# Substitutions in a minibinder against a Lachnospiraceae 4'-phosphopantetheinyl transferase domain-containing protein

Target sequence: MPTIYYAYYTPISDSISAISSQEHNLGHTLLLQGLQDLFQLSFSPEELEQALKTDANGKPYLPDHPEICFNITHCDQLAACVFHDRPIGIDAEFPGYYPDVLVDRALSESEKDFLQSHNADLPENREWFYRLWTLKEAYVKKYGIGVDTDLTDFSFTFSNVQGTLSVSCSDPAILCYQTNLNHGHILSVCYEGPEPSVKLVSCSQQHVPPR

Starting binder sequence: MSKVVRSLLTFYKAMLRIVRLNKSDDESEDDILDEVKSLTREQYRELVGDSEEALKELEKLLEEFKEAEKYFY

Co-folded model of the target and the binder:
């Protein structure tokens, strides 16, 4: 069953480099926690750094543990790490302003029609864009360097199923999970089934100094 | 980090993803970064304008974004 570890953080600085380092280190802390909890692997931070490699797109992986698939995301005041025994992608964002160029370059025609059918002046329309965008990112991160499709050539569809918002992908190999976290972040996962559900684990915020 | 800078960093990261996915076979990493910077400059101009002070701040931000890329994953 896909399992998500997530944590909030408070910025320790106004420095872009320091905040980016803080987010990165929190992502690694969540990775360490899940490796210990789910797989009984205890790494020091230094041992993890030596064990990790990156693919051509910068996606981290553990070459000595190919059965452990994971993916990391961080954004404003949040980091998350997801684990699965098959390829998986995660993305999170706090809904904010979104420029037209993101819509034009990332969304399919049906997704653009969906956004257009909702009033663009309403705050909930910013959520709908980021619900689609985080799914696009999770999709790309699930496939990694093997992705060979334009973001505009596949679609996510939202439907109401028995009072619950459901999301599906035009790619039949993909199962989707999406939730709003307590502070309003949208979190999306793309994974391979057949597991119908995802486990969500909240972790204590830790302050991680920049290096 | 201000709301404007956070928004711009989010945009920069998004454009890196999109531009890399759509790169042609003859495009280098430097070509990709140049396109991302150009898009980010246009977005910044729309948010805060193009005074001499704004343009100087933007170039500092773009260098900081590039330096921070090692932390984006």
């Amino acid at each position: 069953m896909p399992t998500i570890y997530y944590a909030y953080y408070t910025p320790i600085s106004d420095s872009i480099s320091a905040i980016s380092s803080q987010e990165h280190n929190l992502g690694h802390t969540l990775l360490l926690q899940g490796l210990q909890d789910l797989f009984q692997l205890s790494f020091s931070p230094e041992e993890l750094e030596q064990a990790l490699k990156t693919d051509a797109n910068g996606k981290p992986y553990l070459p000595d543990h190919p059965e452990i698939c994971f993916n990391i995301t961080h954004c404003d005041q949040l980091a998350a790490c997801v684990f699965h025994d098959r390829p998986i992608g995660i993305d999170a964002e706090f809904p904010g302003y979104y420029p037209d160029v993101l819509v034009d370059r990332a969304l399919s025609e049906s997704e653009k029609d969906f956004l257009q059918s909702h009033n663009a002046d309403l705050p909930e329309n910013r959520e709908w864009f980021y619900r689609l965008w985080t799914l696009k990112e999770a999709y790309v991160k699930k496939y990694g360097i093997g992705v060979d499709t334009d973001l505009t050539d596949f679609s996510f569809t939202f439907s109401n199923v028995q009072g619950t918002l459901s999301v599906s992908c035009s790619d039949p190999a993909i199962l989707c999970y999406q939730t709003n976290l307590n502070h309003g972040h949208i979190l999306s996962v793309c994974y391979e089934g057949p597991e119908p559900s995802v486990k969500l684990v909240s972790c204590s915020q830790q302050h991680v100094p920049p290096r | 980090m201000s709301k404007v800078v956070r928004s711009l960093l989010t945009f920069y990261k998004a454009m890196l993803r999109i531009v890399r996915l759509n790169k042609s076979d003859d495009e280098s990493e430097d070509d990709i970064l140049d396109e991302v910077k150009s898009l980010t400059r246009e977005q910044y101009r729309e948010l805060v304008g193009d005074s001499e002070e704004a343009l100087k701040e933007l170039e500092k931000l773009l260098e900081e974004f590039k330096e921070a890329e090692k932390y984006f994953y």

The target is a 4'-phosphopantetheinyl transferase domain-containing protein from Lachnospiraceae, or possibly one domain of it. The binder has 73 residues and three helices. Helix 1 runs from target I16 and D76, past target P99, V101, L102 and W133, to target V140 and L151. Helix 2 meets target P99 and R105. Helix 3 lies against the target helix bearing I16, S20, S21 and H24, and the binder's last residue reaches target P60 and K141.

All structures and binding outcomes here are computational estimates, and none has been measured. Each design is made from the running best, initially the starting binder. Target residues are marked as such, and all others belong to the binder.

## 1. F65I and Y73K

The predicted effect of F65I with Y73K, judged against the starting binder, is neutral. In helix 3, F65 rests against target I16, which isoleucine only grazes. At the C terminus, Y73 lies against target G58, K59, P60 and K141, whereas lysine merely brushes target N57 and I72. Neither aromatic ring appears essential, although the substitutions are not tested separately. Neither is kept.

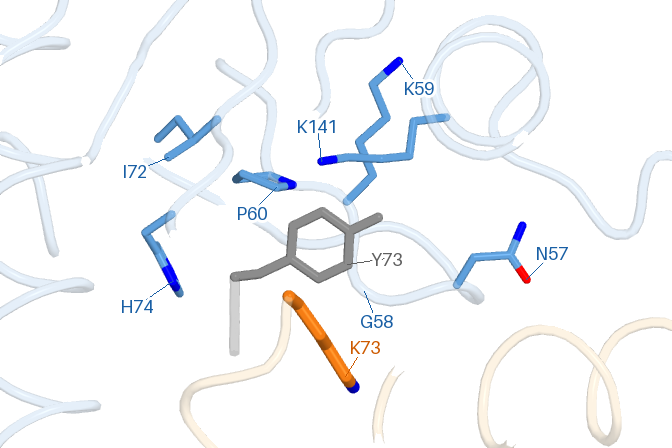
Y73K near target G58, K59, P60 and K141, with the old side chain in gray, the new one in orange and target residues in blue. These views use one predicted model apiece and draw its polar contacts as dashes; the description keeps to bonds found in a majority of the models.

## 2. M1I

In the model, the M1I variant looks like neither a better nor a worse binder than the running best. The N-terminal methionine touches target I16 and I19 and makes a backbone hydrogen bond to target D14. Isoleucine contacts target D14 and I19 without that bond, and elsewhere R17 comes against the similarly charged target K141. The exact arrangement of this terminus seems to matter little, and M1 stays.

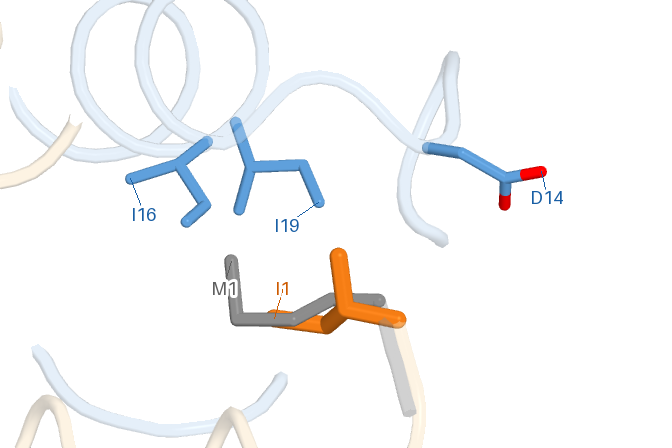
M1I with target D14, I16 and I19.

## 3. Y71A

Y71A seems to hurt predicted binding severely. The tyrosine, in helix 3, lies across target S20, S21 and H24 and makes a backbone hydrogen bond to target H74. Alanine has only a glancing contact with target G58. Distant contacts change too: M1 leaves target I16, E35 loses its salt bridge to target R105, and K13 gains a hydrogen bond to the backbone of target H74. The ring probably helps to seat the whole binder, which a methyl group cannot do. Y71 is retained.

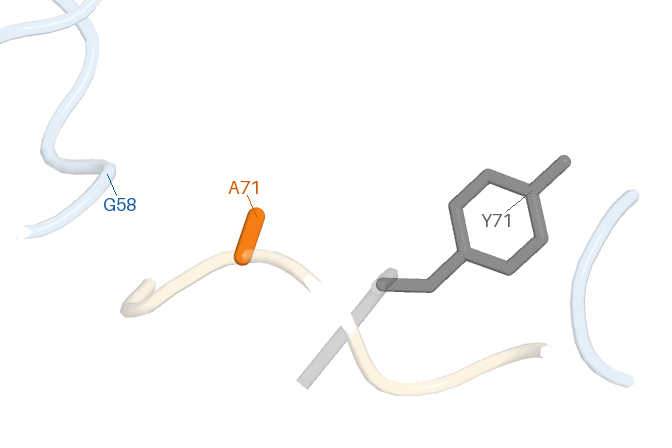
Y71A with target G58, the old binder superimposed on the new pose.

## 4. N22E

The computed effect of N22E on binding is favorable. Near the end of helix 1, asparagine makes only marginal contact with target D150. Glutamate instead forms a salt bridge with target R105, which already pairs with E35. Its extra length and negative charge probably turn a nearly idle position into a useful partner for this arginine. N22E is carried forward.

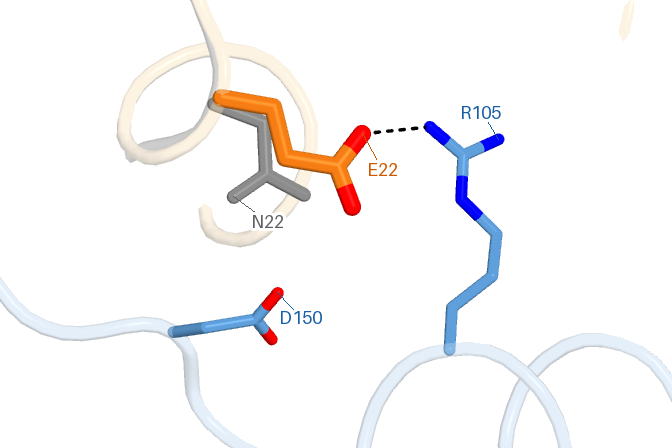
N22E with target R105 and D150.

## 5. Q43V

Following Q43V, the binder is predicted to bind the target more strongly. Both residues, in helix 2, sit against target P99, and with valine present E46 gains a hydrogen bond to target Y97. A compact nonpolar side chain may suit the proline ring better than a flexible amide, though the new hydrogen bond could also contribute. Q43V joins the running best.

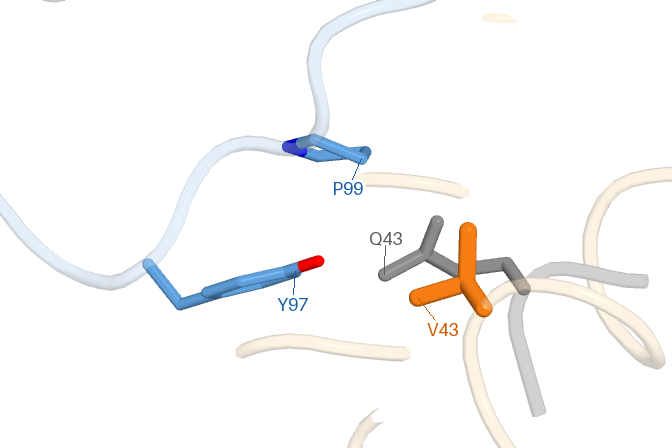
Q43V with target Y97 and P99.

## 6. V43P

The V43P substitution is neutral with respect to modelled affinity. Proline keeps valine's contact with target P99 and adds target Y97, while Y73 gains a backbone hydrogen bond to target H24. These additions bring no clear advantage, but the result fits a position that accepts small nonpolar residues. Valine remains.

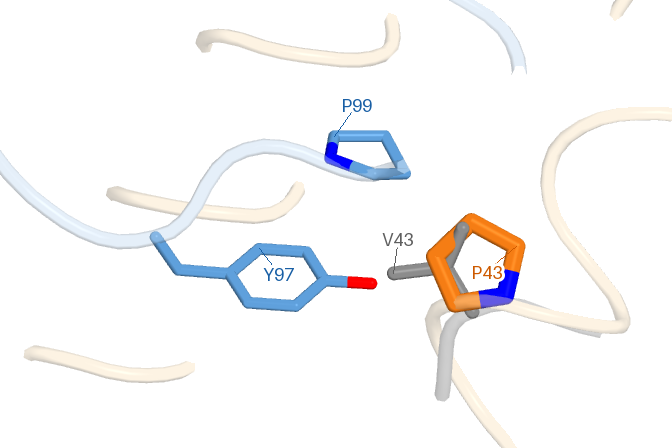
V43P with target Y97 and P99.

## 7. S7D and L39Q

The predicted effect of S7D with L39Q, judged against the running best, is an improvement. In helix 1, S7 scarcely reaches target Y97, whereas aspartate rests against it and hydrogen-bonds to its backbone. In helix 2, position 39 stays peripheral: leucine skims target R105, and glutamine skims target V101 and R105. Meanwhile M15 shifts from target L102 to target V101, and V43 gains contact with target Y97.

A carboxylate is a good acceptor for a backbone amide, so the new bond is a plausible contributor, but the gain cannot be assigned to either substitution alone. Both are carried forward.

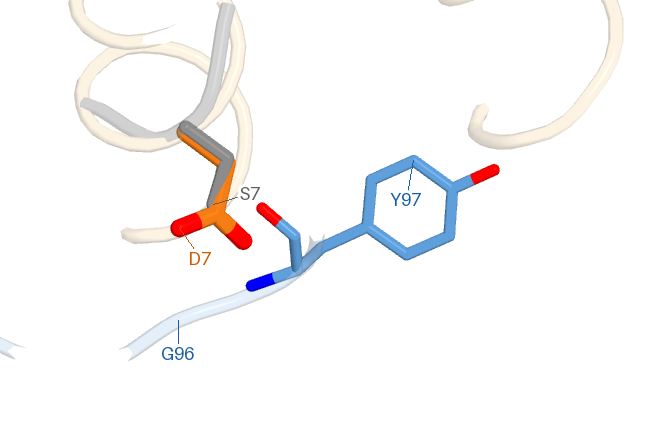
S7D with target G96 and Y97.

## 8. F11V

The F11V variant is expected to bind about as well as the running best. From helix 1, phenylalanine covers target P99, V101 and L102, while valine reaches only target P99. Both M15 and I18 gain contact with target L102, so neighboring side chains may compensate for the missing ring on this hydrophobic patch. F11 stays.

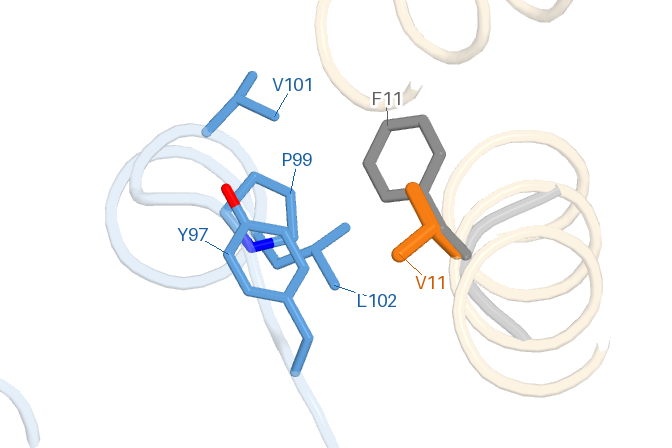
F11V with target Y97, P99, V101 and L102.

## 9. V5T

V5T seems not to matter for predicted binding. Early in helix 1, valine and threonine both lean on target I16. They have similar branched shapes, which probably explains why exchanging a methyl for a hydroxyl is tolerated. The substitution is not adopted.

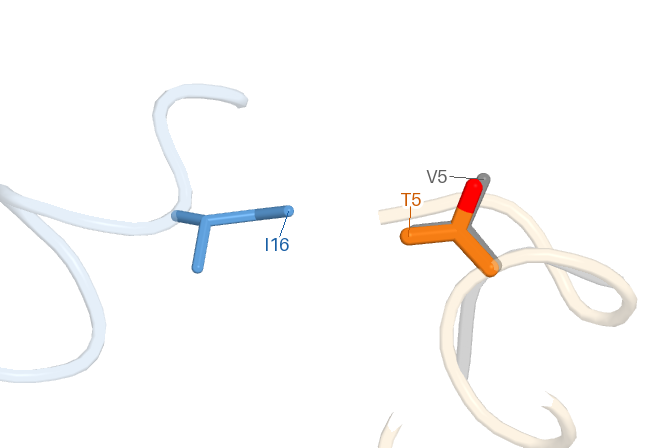
V5T with target I16.

## 10. T40L

The computed effect of T40L on binding is neutral. Neither residue at this helix 2 position makes a lasting contact with the target, so the added hydrophobic surface apparently has nothing to engage. T40 is retained.

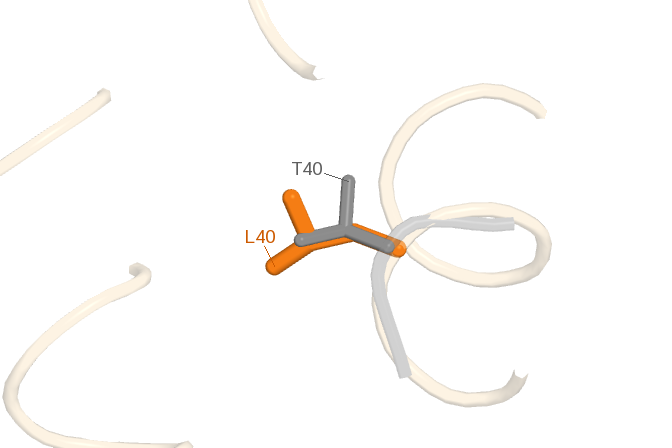
T40L, with no target residue close enough to be drawn.

## 11. Y73D

Following Y73D, the binder is predicted to bind about as strongly as before. In the running best, the terminal tyrosine now hydrogen-bonds to target H24 and lies against target P60, I72 and H74. Aspartate instead contacts target T73 and H74, hydrogen-bonding to the former and to the backbone of the latter, and forms a salt bridge with target K141. It also approaches the negatively charged target D91. That repulsion and the lost ring contacts may offset the new polar bonds. Y73 stays.

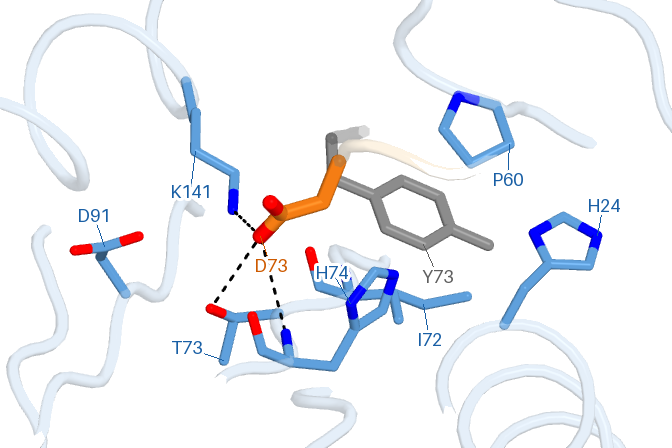
Y73D with target H24, P60, T73, H74, D91 and K141.

## 12. L47W

The L47W substitution leaves modelled affinity essentially unchanged. Leucine, in helix 2, touches target Y97, and the larger indole spreads over target Y97, Y98 and P99. R6 gains contact with target F94, while V43 loses target Y97. Tryptophan may partly take over surface that its neighbor already covers, and it is not kept.

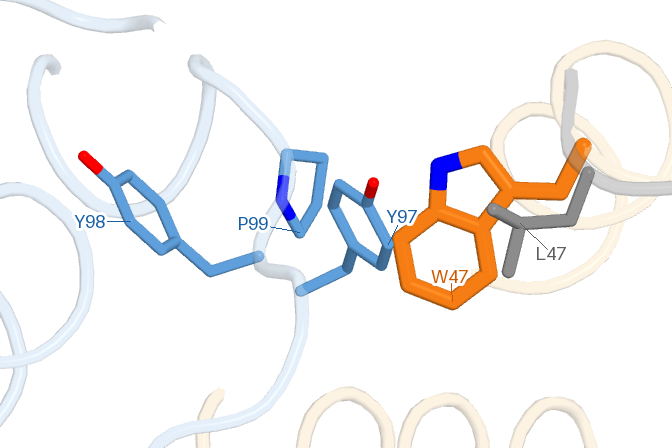
L47W with target Y97, Y98 and P99.

## 13. Y73M

Judged against the running best, the predicted effect of Y73M is neutral. Methionine preserves the contacts with target P60, I72 and H74 but lacks the hydrogen bond to target H24. This suggests that the bond contributes little and that a flexible nonpolar chain can stand in for the ring. The running best is unchanged.

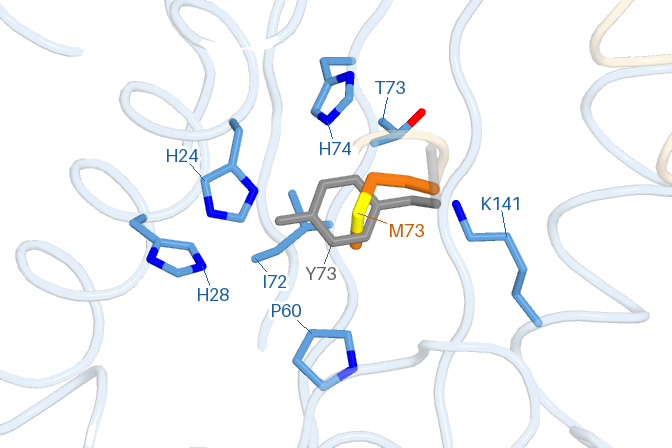
Y73M with target H24, P60, I72 and H74.

## 14. L8M and Y73D

The variant with L8M and Y73D looks, in the model, no better and no worse than the running best. Position 8, in helix 1, has no persistent target contact as leucine or methionine. D73 again hydrogen-bonds to target T73 and the backbone of target H74, pairs with target K141 and sits near target D91. V43 loses contact with target Y97. The outcome matches Y73D alone, so L8M appears to add nothing, and neither is kept.

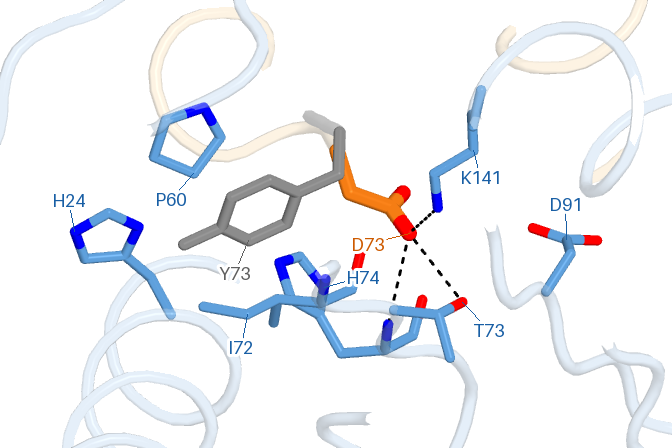
Y73D with target I72, T73, H74, D91 and K141.

## 15. R6A

R6A seems to make little difference to predicted binding. The arginine, in helix 1, lies against target D76 and forms a salt bridge with it, whereas alanine hardly reaches it. The ion pair may be worth little once the cost of desolvating and ordering a long charged side chain is paid. R6 remains.

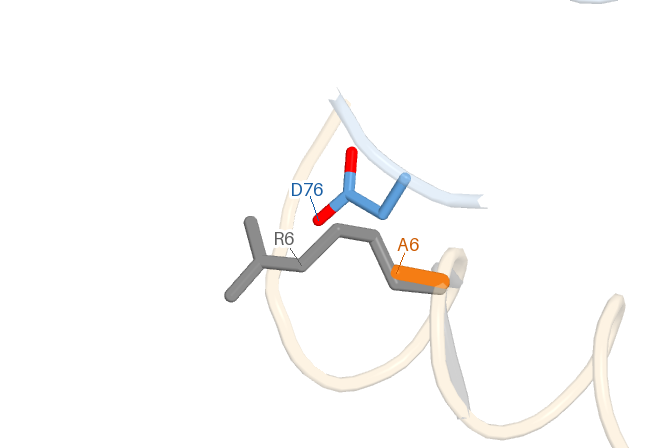
R6A with target D76.

## 16. L21Y

The computed effect of L21Y on binding is detrimental. Late in helix 1, leucine fits against target V140 and L151, and tyrosine keeps only target V140. Farther away, D7 loses its hydrogen bond to the backbone of target Y97, V43 parts from the same residue, and T10 leaves target Y130. A new salt bridge from K13 to target E23 and a contact between Y73 and target G58 do not compensate. The bulkier, more polar ring probably fits this aliphatic patch poorly and displaces the helix. L21 is retained.

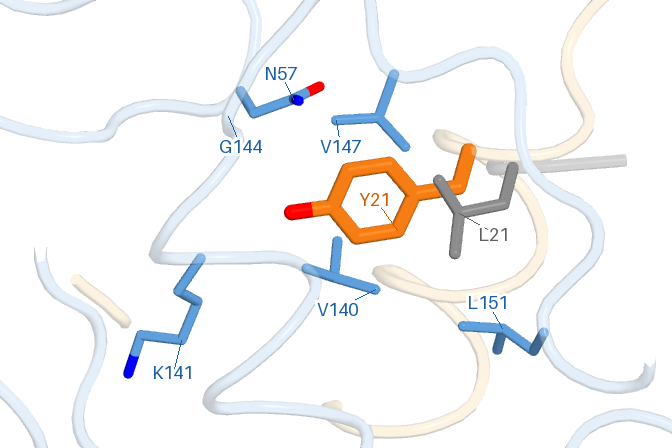
L21Y with target V140, K141, V147 and L151.

## 17. Y71H

Following Y71H, the binder is expected to hold the target about as strongly as before. Histidine keeps the contact with target H24 and hydrogen-bonds to both the side chain and backbone of target S20. The contact with target S21 and the backbone bond to target H74 are gone. Set beside the large predicted loss with alanine, this suggests that a smaller polar ring suffices if it still engages the target helix. Y71 stays.

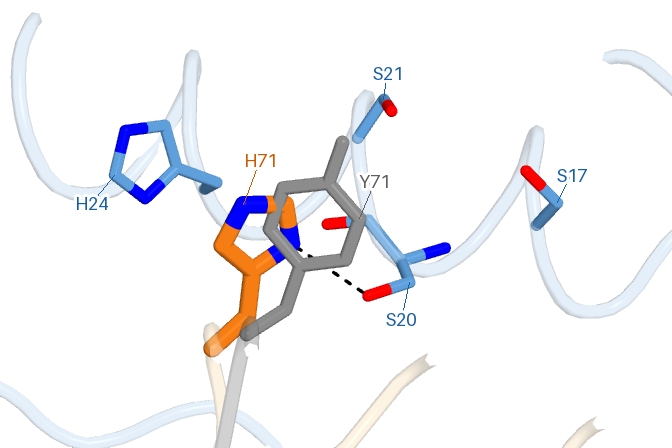
Y71H with target S17, S20, S21 and H24.

## 18. T40V

The T40V substitution is neutral with respect to predicted affinity. Like threonine and leucine, valine forms no stable target contact here. M15 moves from target V101 back to target L102 without evident consequence. The substitution is not adopted.

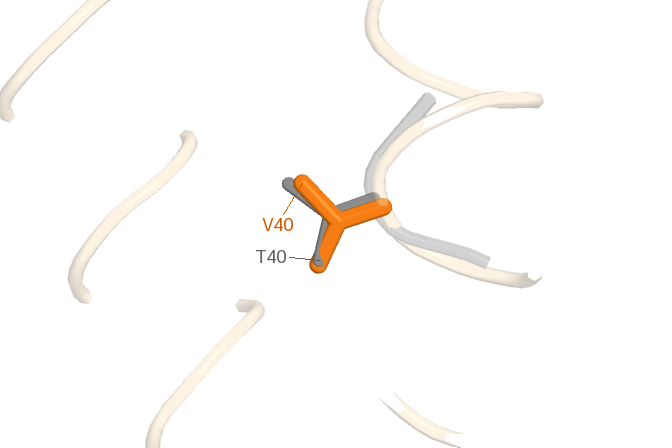
T40V, with no target residue near enough to be shown.

## The best design

The best design overall is design 7, which carries S7D, N22E, L39Q and Q43V. It is predicted to bind far better than the starting binder, and its interface is modelled with confidence.

Final binder sequence: MSKVVRDLLTFYKAMLRIVRLEKSDDESEDDILDEVKSQTREVYRELVGDSEEALKELEKLLEEFKEAEKYFY

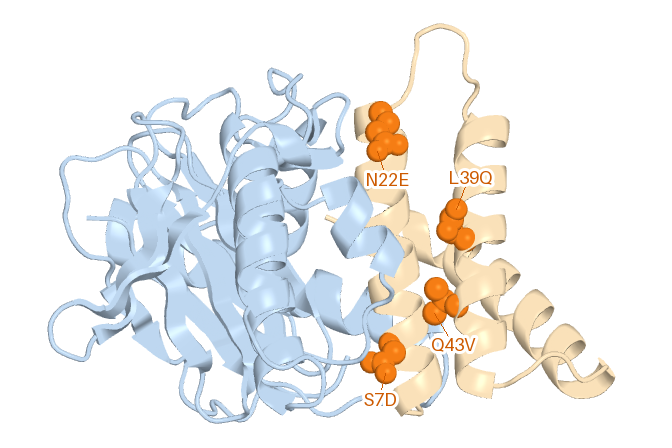
The final complex, with the target in pale blue, the binder in pale orange and the side chains that differ from the start as orange spheres.

## What the target wants from a binder

The predictions favor a helix 1 that presents nonpolar side chains to target P99, V101, L102, W133, V140 and L151. F11, A14, M15, I18 and L21 provide them, with R17 pairing with target E137. Of these, only positions 11 and 21 are varied: the first tolerates valine, and the second prefers leucine to tyrosine. In helix 3, position 71 favors a ring, tyrosine or histidine, against target S20 and H24.

The predicted gains lie around this core: glutamate at 22 to meet target R105, a compact nonpolar residue at 43 against target P99, and aspartate at 7 by the backbone of target Y97, tested only together with glutamine at 39. Positions 1, 5, 6, 8, 40, 47, 65 and 73 tolerate the substitutions tried without improving, even where contacts are added. The changes that the predictions advise against are cutting position 71 back to alanine and placing a bulky ring such as tyrosine at position 21.